Editing a nanobody against a bacterial EthD domain

The surface this nanobody covers is a patch of helices and an adjoining loop on a bacterial EthD domain-containing protein, where hydrophobic side chains lie among charged ones. Every structure and every effect on binding here is a computed prediction, and may be mistaken.

The target's sequence is MIKSIAMMKRKPGISHEEFVRYYEEVHAPLGLKHFPFARYVRNFVKPIPGQEEPPFDVITEFWFANEDDHRKALEFNATPAAKIFREDEDRFMDSSKTVGYLVDERESKILR

The starting nanobody is EVQLVESGGGLVQAGGSLRLSCVASGIDIKDILLAWYRQPPGNERDWVATIKRDVTMYADSVKGRFTVSRDNAKNTLYLQMNSLEPEDTATYYCWDSETDIWGQGTLVTVSS

A model of the two together, with the target as the first chain:
Amino acid sequence: MIKSIAMMKRKPGISHEEFVRYYEEVHAPLGLKHFPFARYVRNFVKPIPGQEEPPFDVITEFWFANEDDHRKALEFNATPAAKIFREDEDRFMDSSKTVGYLVDERESKILR
Amino acid sequence: EVQLVESGGGLVQAGGSLRLSCVASGIDIKDILLAWYRQPPGNERDWVATIKRDVTMYADSVKGRFTVSRDNAKNTLYLQMNSLEPEDTATYYCWDSETDIWGQGTLVTVSS
Repeated sequence: MIKSIAMMKRKPGISHEEFVRYYEEVHAPLGLKHFPFARYVRNFVKPIPGQEEPPFDVITEFWFANEDDHRKALEFNATPAAKIFREDEDRFMDSSKTVGYLVDERESKILR
Repeated sequence: EVQLVESGGGLVQAGGSLRLSCVASGIDIKDILLAWYRQPPGNERDWVATIKRDVTMYADSVKGRFTVSRDNAKNTLYLQMNSLEPEDTATYYCWDSETDIWGQGTLVTVSS
């Protein structure tokens, strides 16, 4: 499995609740339609009273079964057909704040 | 044979209101992503609003003034435009994400 993560901030002028609803109802289905994800997980940052405004509203995990699927996703992102998905990001995200990483995940086994 | 037909455009004074309609045929608009775009004279097509079921998003320039809605029984998408400004002058198009089909457009002219 190949995993990448992205951290994104909502666009100024929309609430966190609007951001979550749009991501889940509109943007995530577009992603599923176009990308060969093995898993697609959105981790929305919980607002905590008294905490500073978080630099991101969501941490999204993208998983691919193998290198070929990951390569296909990168190739698709470079096509005109990906324009719909990229433009949709700009409608509810501040794209200037998006940060992404390919990651090497390490998980502890918990015995009980 | 999917068709989208926009109507309701016309000449209106600044501060006025118009309601645009987009009647779909050959496709059921239930549960699909629909959008309004506009093309100002001599400019590229700009996104205005998106709707999927009851989830909406608006361009910053129209938020608070425009409302997108739909009537599934009439297979029709609407754009209610209030507090119109000369900058809203454009040909307005509806768009259907399922077929990537555009209507022919309806011209809105806002005079000062």

Numbering runs sequentially along each chain, with no antibody scheme. At the start, the binder's CDR2 lies across the target's Ile14, Arg21, Tyr22, Glu25 and Val26, while its framework residues Tyr37 and Trp47 meet the target's Arg91. Each round makes one edit to the incumbent, the best binder so far, and is judged against it.

We begin with Lys52Tyr, in CDR2. The lysine hydrogen-bonds to the backbone of the target's Glu25 and rests against Val26. Predicted affinity falls sharply. The variant has no reliable docked structure, so we can only infer that a rigid ring cannot stand in for a slender, flexible chain.

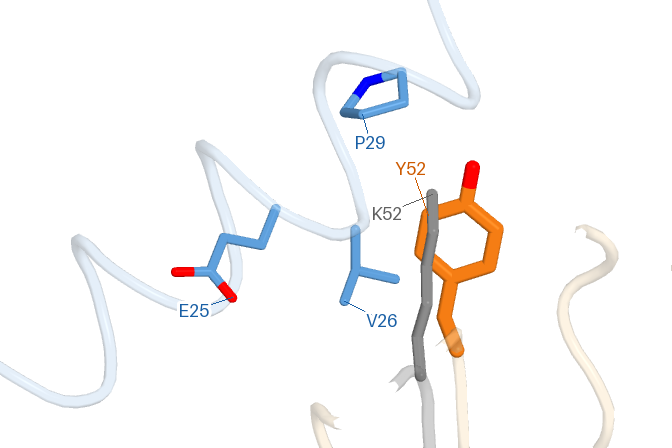
Lys52Tyr near Glu25, Val26 and Pro29, with the old side chain gray, the new one orange and target residues blue. Here and below, any dashes link polar atoms that lie close in one sampled model; the description keeps to bonds found in a majority of the models.

Round two is Trp95Leu, at the base of CDR3, where the tryptophan leans on the target's Ile84. The modelled interface improves, and this variant becomes the incumbent. Yet the leucine makes no consistent contact, and the binder's Val55 loses touch with the target's Val26. The contacts do not explain the gain; perhaps shedding bulk lets the binder settle better.

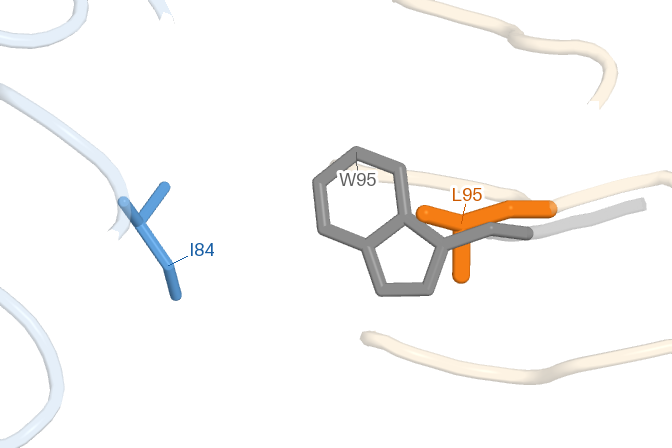
Trp95Leu beside the target's Ile84.

Next comes Lys52Arg, replacing a lysine that still bonds to the target's Glu25 backbone. The edit is predicted to weaken binding. Arginine keeps that bond, but the binder's Lys63 loses its own to the backbone of the target's Gly13. As with tyrosine, a broader side chain may fit poorly, even with the charge preserved.

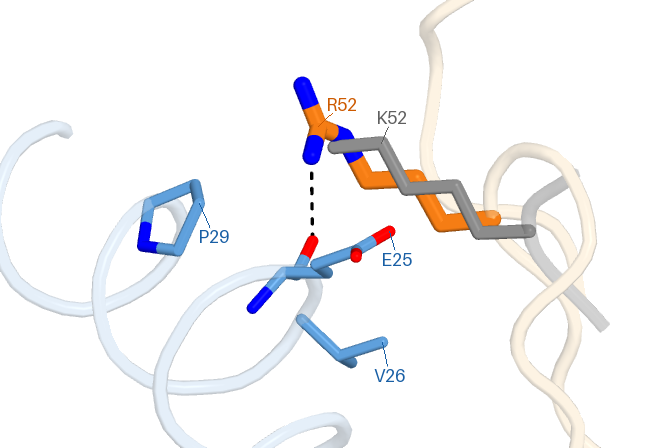
Lys52Arg with the target's Glu25, Val26 and Pro29.

Asp54Leu changes a CDR2 residue that forms a salt bridge with the target's Arg21. We expect a weaker binder from this one. Leucine finds no lasting partner, so a charge pair seems to be given up for nothing.

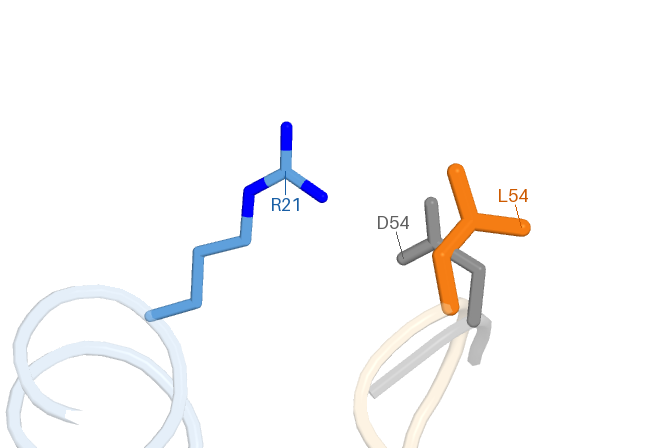
Asp54Leu beside the target's Arg21.

Round five tries Met57Ser, also in CDR2. The methionine nestles among the target's Ile14, Tyr22, Arg91 and Phe92. The modelled interface deteriorates badly, and no dependable placement emerges. Serine is probably too short and polar to fill this largely hydrophobic hollow.

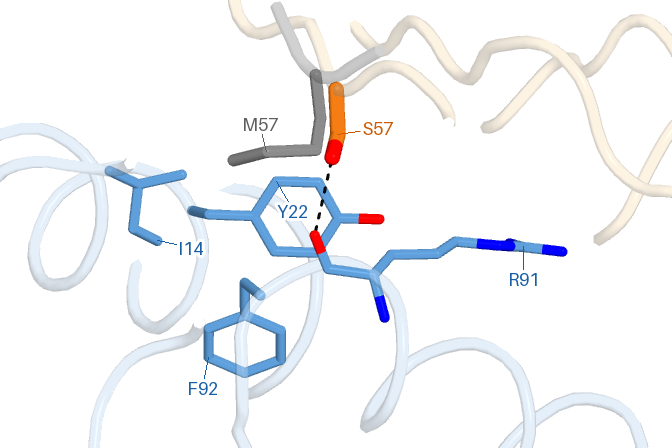
Met57Ser among the target's Ile14, Tyr22, Arg91 and Phe92.

Met57Leu puts a branched hydrophobic residue among those same neighbours. Predicted affinity falls, though less than with serine. Leucine still touches the target's Tyr22, Arg91 and Phe92 but misses Ile14, suggesting that reach matters as well as hydrophobicity.

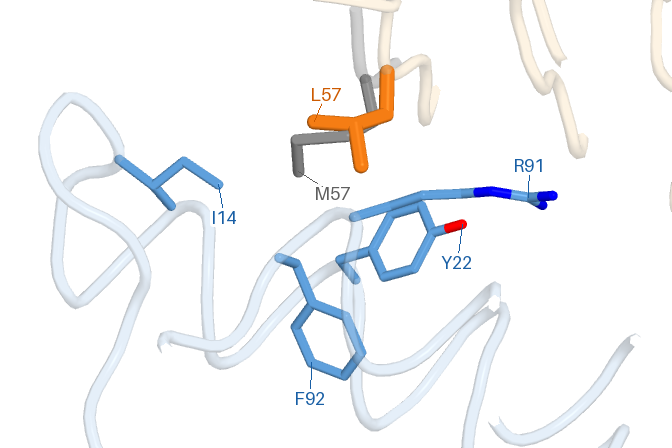
Met57Leu with the target's Ile14, Tyr22, Arg91 and Phe92.

Now consider Val55Phe, where the CDR2 valine sits against the target's Arg21, Tyr22 and Glu25. This variant is expected to be a much weaker binder. Its position on the target becomes uncertain, plausibly because a snug site against a helix has no room for a ring.

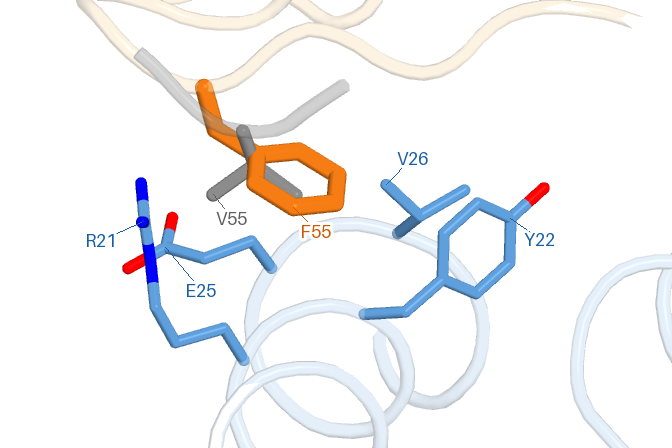
Val55Phe with the target's Arg21, Tyr22, Glu25 and Val26.

Round eight moves to CDR3 with Ser97Asp. The serine only grazes the target's Lys33. Predicted affinity is essentially unchanged, and the incumbent stays. The aspartate does form a salt bridge with the target's Arg91, but the cost of stripping water from both charges may cancel the benefit.

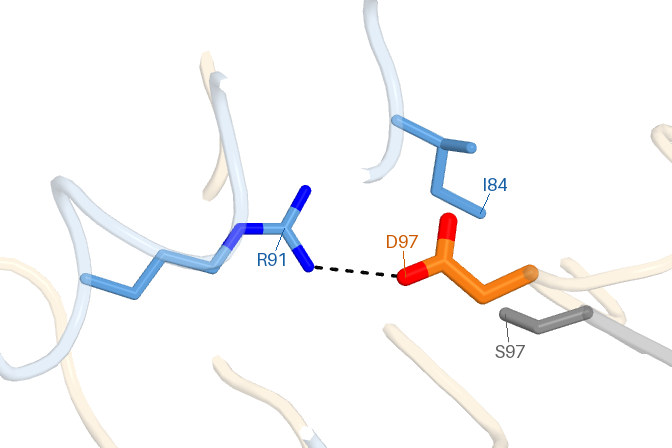
Ser97Asp near the target's Ile84 and Arg91.

With Met57Phe, an aromatic ring takes the methionine's place among the target's Ile14, Tyr22, Arg91 and Phe92. The edit is predicted to weaken binding greatly. No convincing complex results; the ring is presumably too wide and stiff for a space that methionine can bend into.

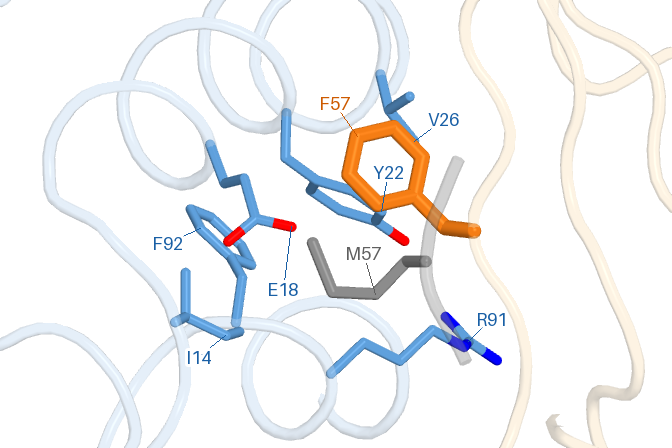
Met57Phe with target residues including Ile14, Tyr22, Arg91 and Phe92.

Round ten, Arg53Thr, concerns a CDR2 arginine salt-bridged to the target's Glu25. The modelled interface deteriorates. Threonine merely brushes the glutamate, and likely lacks both the length and the charge to engage it.

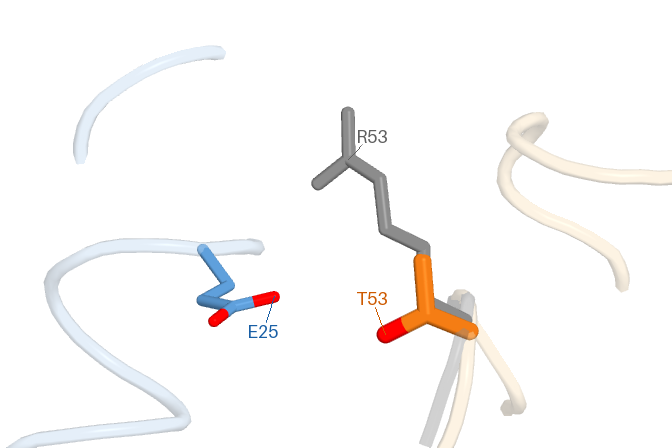
Arg53Thr beside the target's Glu25.

Then comes Glu98Tyr in CDR3, where the glutamate makes only glancing contact with the target's Lys33. Predicted affinity drops. That happens although the tyrosine lies against the target's Leu30 and hydrogen-bonds to Lys33 through its own backbone. Losing a negative charge near the lysine may outweigh these additions.

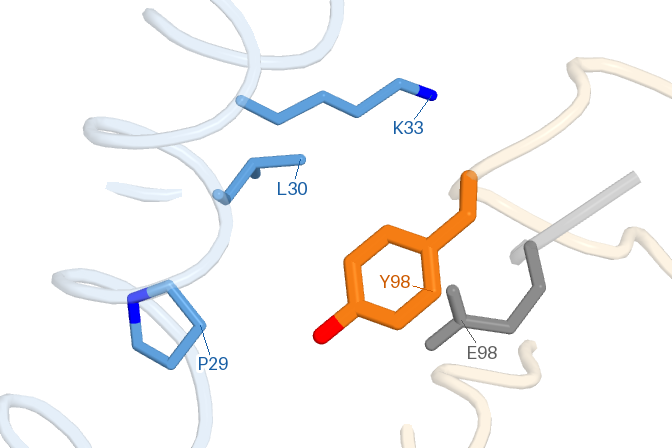
Glu98Tyr with the target's Pro29, Leu30 and Lys33.

Ser97Ala removes the hydroxyl from the serine that skims the target's Lys33. This edit is predicted to strengthen binding, and joins Leu95 in a new incumbent. The alanine only lightly touches the target's Ile84 and Arg91, but contacts shift elsewhere. The binder's Lys52 and Val55 regain the target's Val26, while its Asp54 comes close to the like-charged Glu25. The target's Glu25 loses its bonds to Lys52 and Arg53, and Arg91 parts from the binder's Met57. A small nonpolar residue may allow a better overall seating, though no single contact accounts for it.

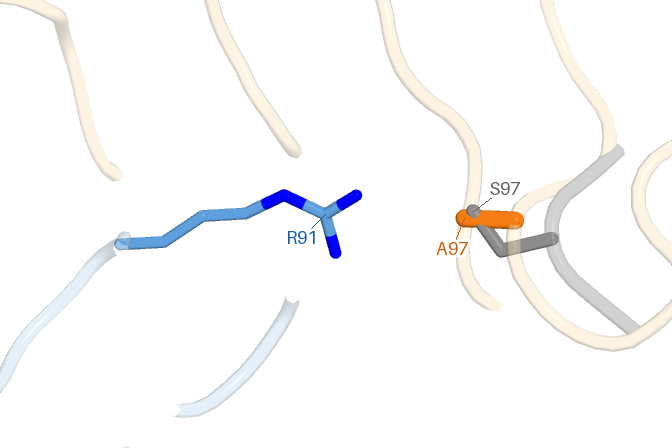
Ser97Ala near the target's Arg91, with the old binder laid onto the new pose.

Round thirteen is Met57Lys. In this incumbent, the methionine touches the target's Lys11, Ile14 and Tyr22. Predicted affinity plunges, and the variant cannot be placed with confidence. Lysine is long and flexible, but would probably bring a positive charge into hydrophobic surroundings flanked by the target's Lys11 and Arg91.

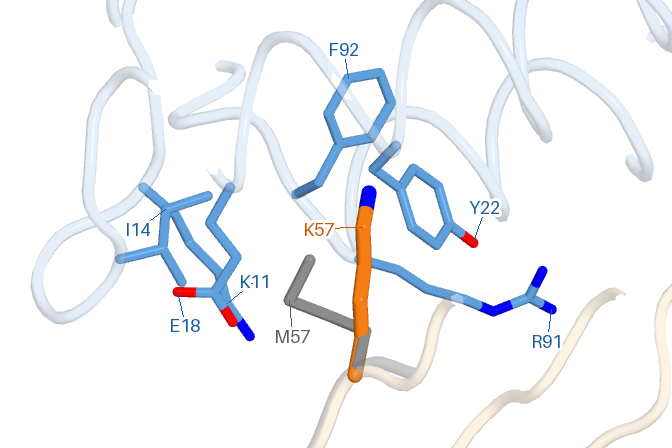
Met57Lys laid onto the earlier design's pose, with target residues including Lys11, Ile14, Tyr22 and Arg91.

Next door, Thr56Ile alters a CDR2 residue with no persistent target contact. The result is expected to be a weaker binder. Isoleucine makes no such contact either, so the cause is unclear; an effect on the loop's shape is one possibility.

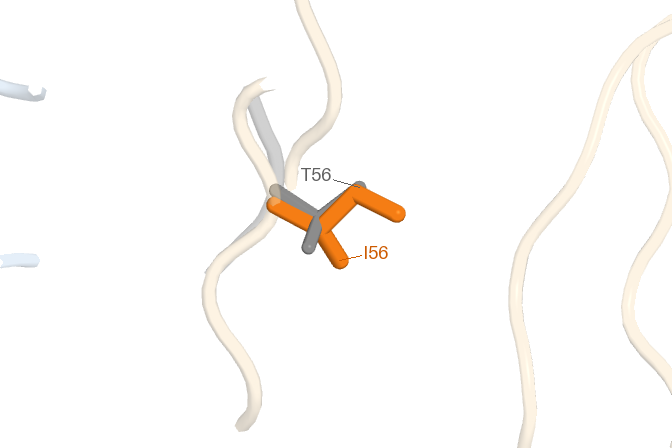
Thr56Ile, with no target residue close enough to be drawn.

Asp54Ala takes an aspartate that now both pairs with the target's Arg21 and sits near the like-charged Glu25. The edit is predicted to weaken binding. Alanine scarcely reaches Arg21. Taken with the leucine result, this suggests the salt bridge is worth more than relief from the repulsion.

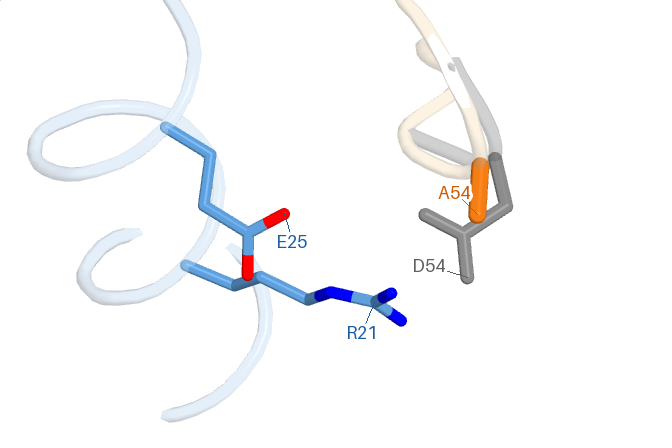
Asp54Ala with the target's Arg21 and Glu25.

Round sixteen brings Met57Thr, again replacing the side chain that meets the target's Lys11, Ile14 and Tyr22. The modelled interface deteriorates severely. There is no trustworthy docking to inspect, but threonine, like serine, seems too short and polar.

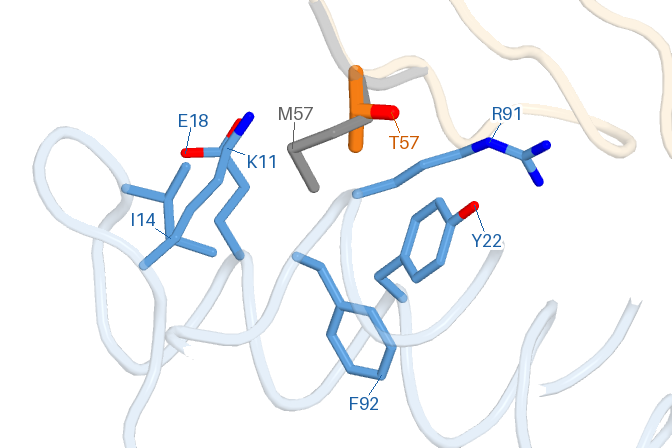
Met57Thr laid onto the earlier design's pose, with target residues including Lys11, Ile14 and Tyr22.

Glu98Tyr returns on the present incumbent, whose glutamate lies against the target's Leu30 and forms a salt bridge with Lys33. Predicted affinity falls steeply. The tyrosine spreads over the target's Pro29, Leu30 and Lys33. Elsewhere, the binder's Leu33 gains contact with Leu30, its Thr50 hydrogen-bonds to Arg91, and its Lys52 bonds to the Glu25 backbone. The binder's Asp100 leaves the target's like-charged Glu87, while its Lys63 loses the bond to Gly13. Despite the added contacts, the penalty is larger than before, plausibly because this time there is a salt bridge to lose.

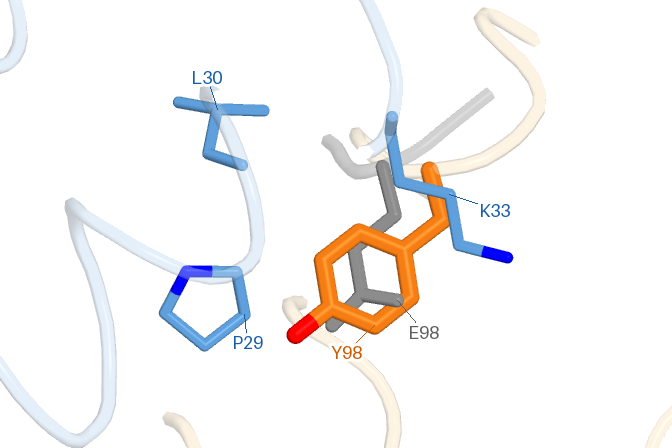
Glu98Tyr with the target's Pro29, Leu30 and Lys33, the old binder laid onto the new pose.

The best design overall carries Trp95Leu and Ser97Ala. It is expected to be a much stronger binder than the starting nanobody, although its modelled interface is only moderately confident.

Its sequence is EVQLVESGGGLVQAGGSLRLSCVASGIDIKDILLAWYRQPPGNERDWVATIKRDVTMYADSVKGRFTVSRDNAKNTLYLQMNSLEPEDTATYYCLDAETDIWGQGTLVTVSS

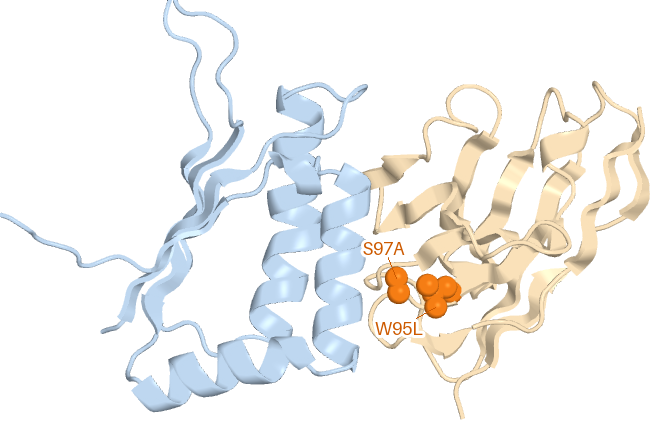
The final complex, with the target pale blue, the binder pale orange and the side chains that differ from the start as orange spheres.

So what does this target want? The predictions favor an interface carried by the binder's CDR2. Position 57 needs a long, flexible, nonpolar side chain against the target's Ile14 and Tyr22, with methionine the best tried. Position 55 suits a compact valine, and position 52 a slender lysine over the target's Val26. Acidic residues at binder positions 54 and 98 answer the target's Arg21 and Lys33. Arg53 and Thr56 each outrank the one replacement tried, while the binder's Tyr37 and Trp47, never edited, remain against the target's Arg91.

In CDR3, the predictions favor modest nonpolar residues, leucine at 95 and alanine at 97, though neither makes a firm contact. They argue against rings at 52, 55, 57 and 98, against short polar or positively charged residues at 57, and against trading the acids at 54 and 98 for hydrophobic side chains.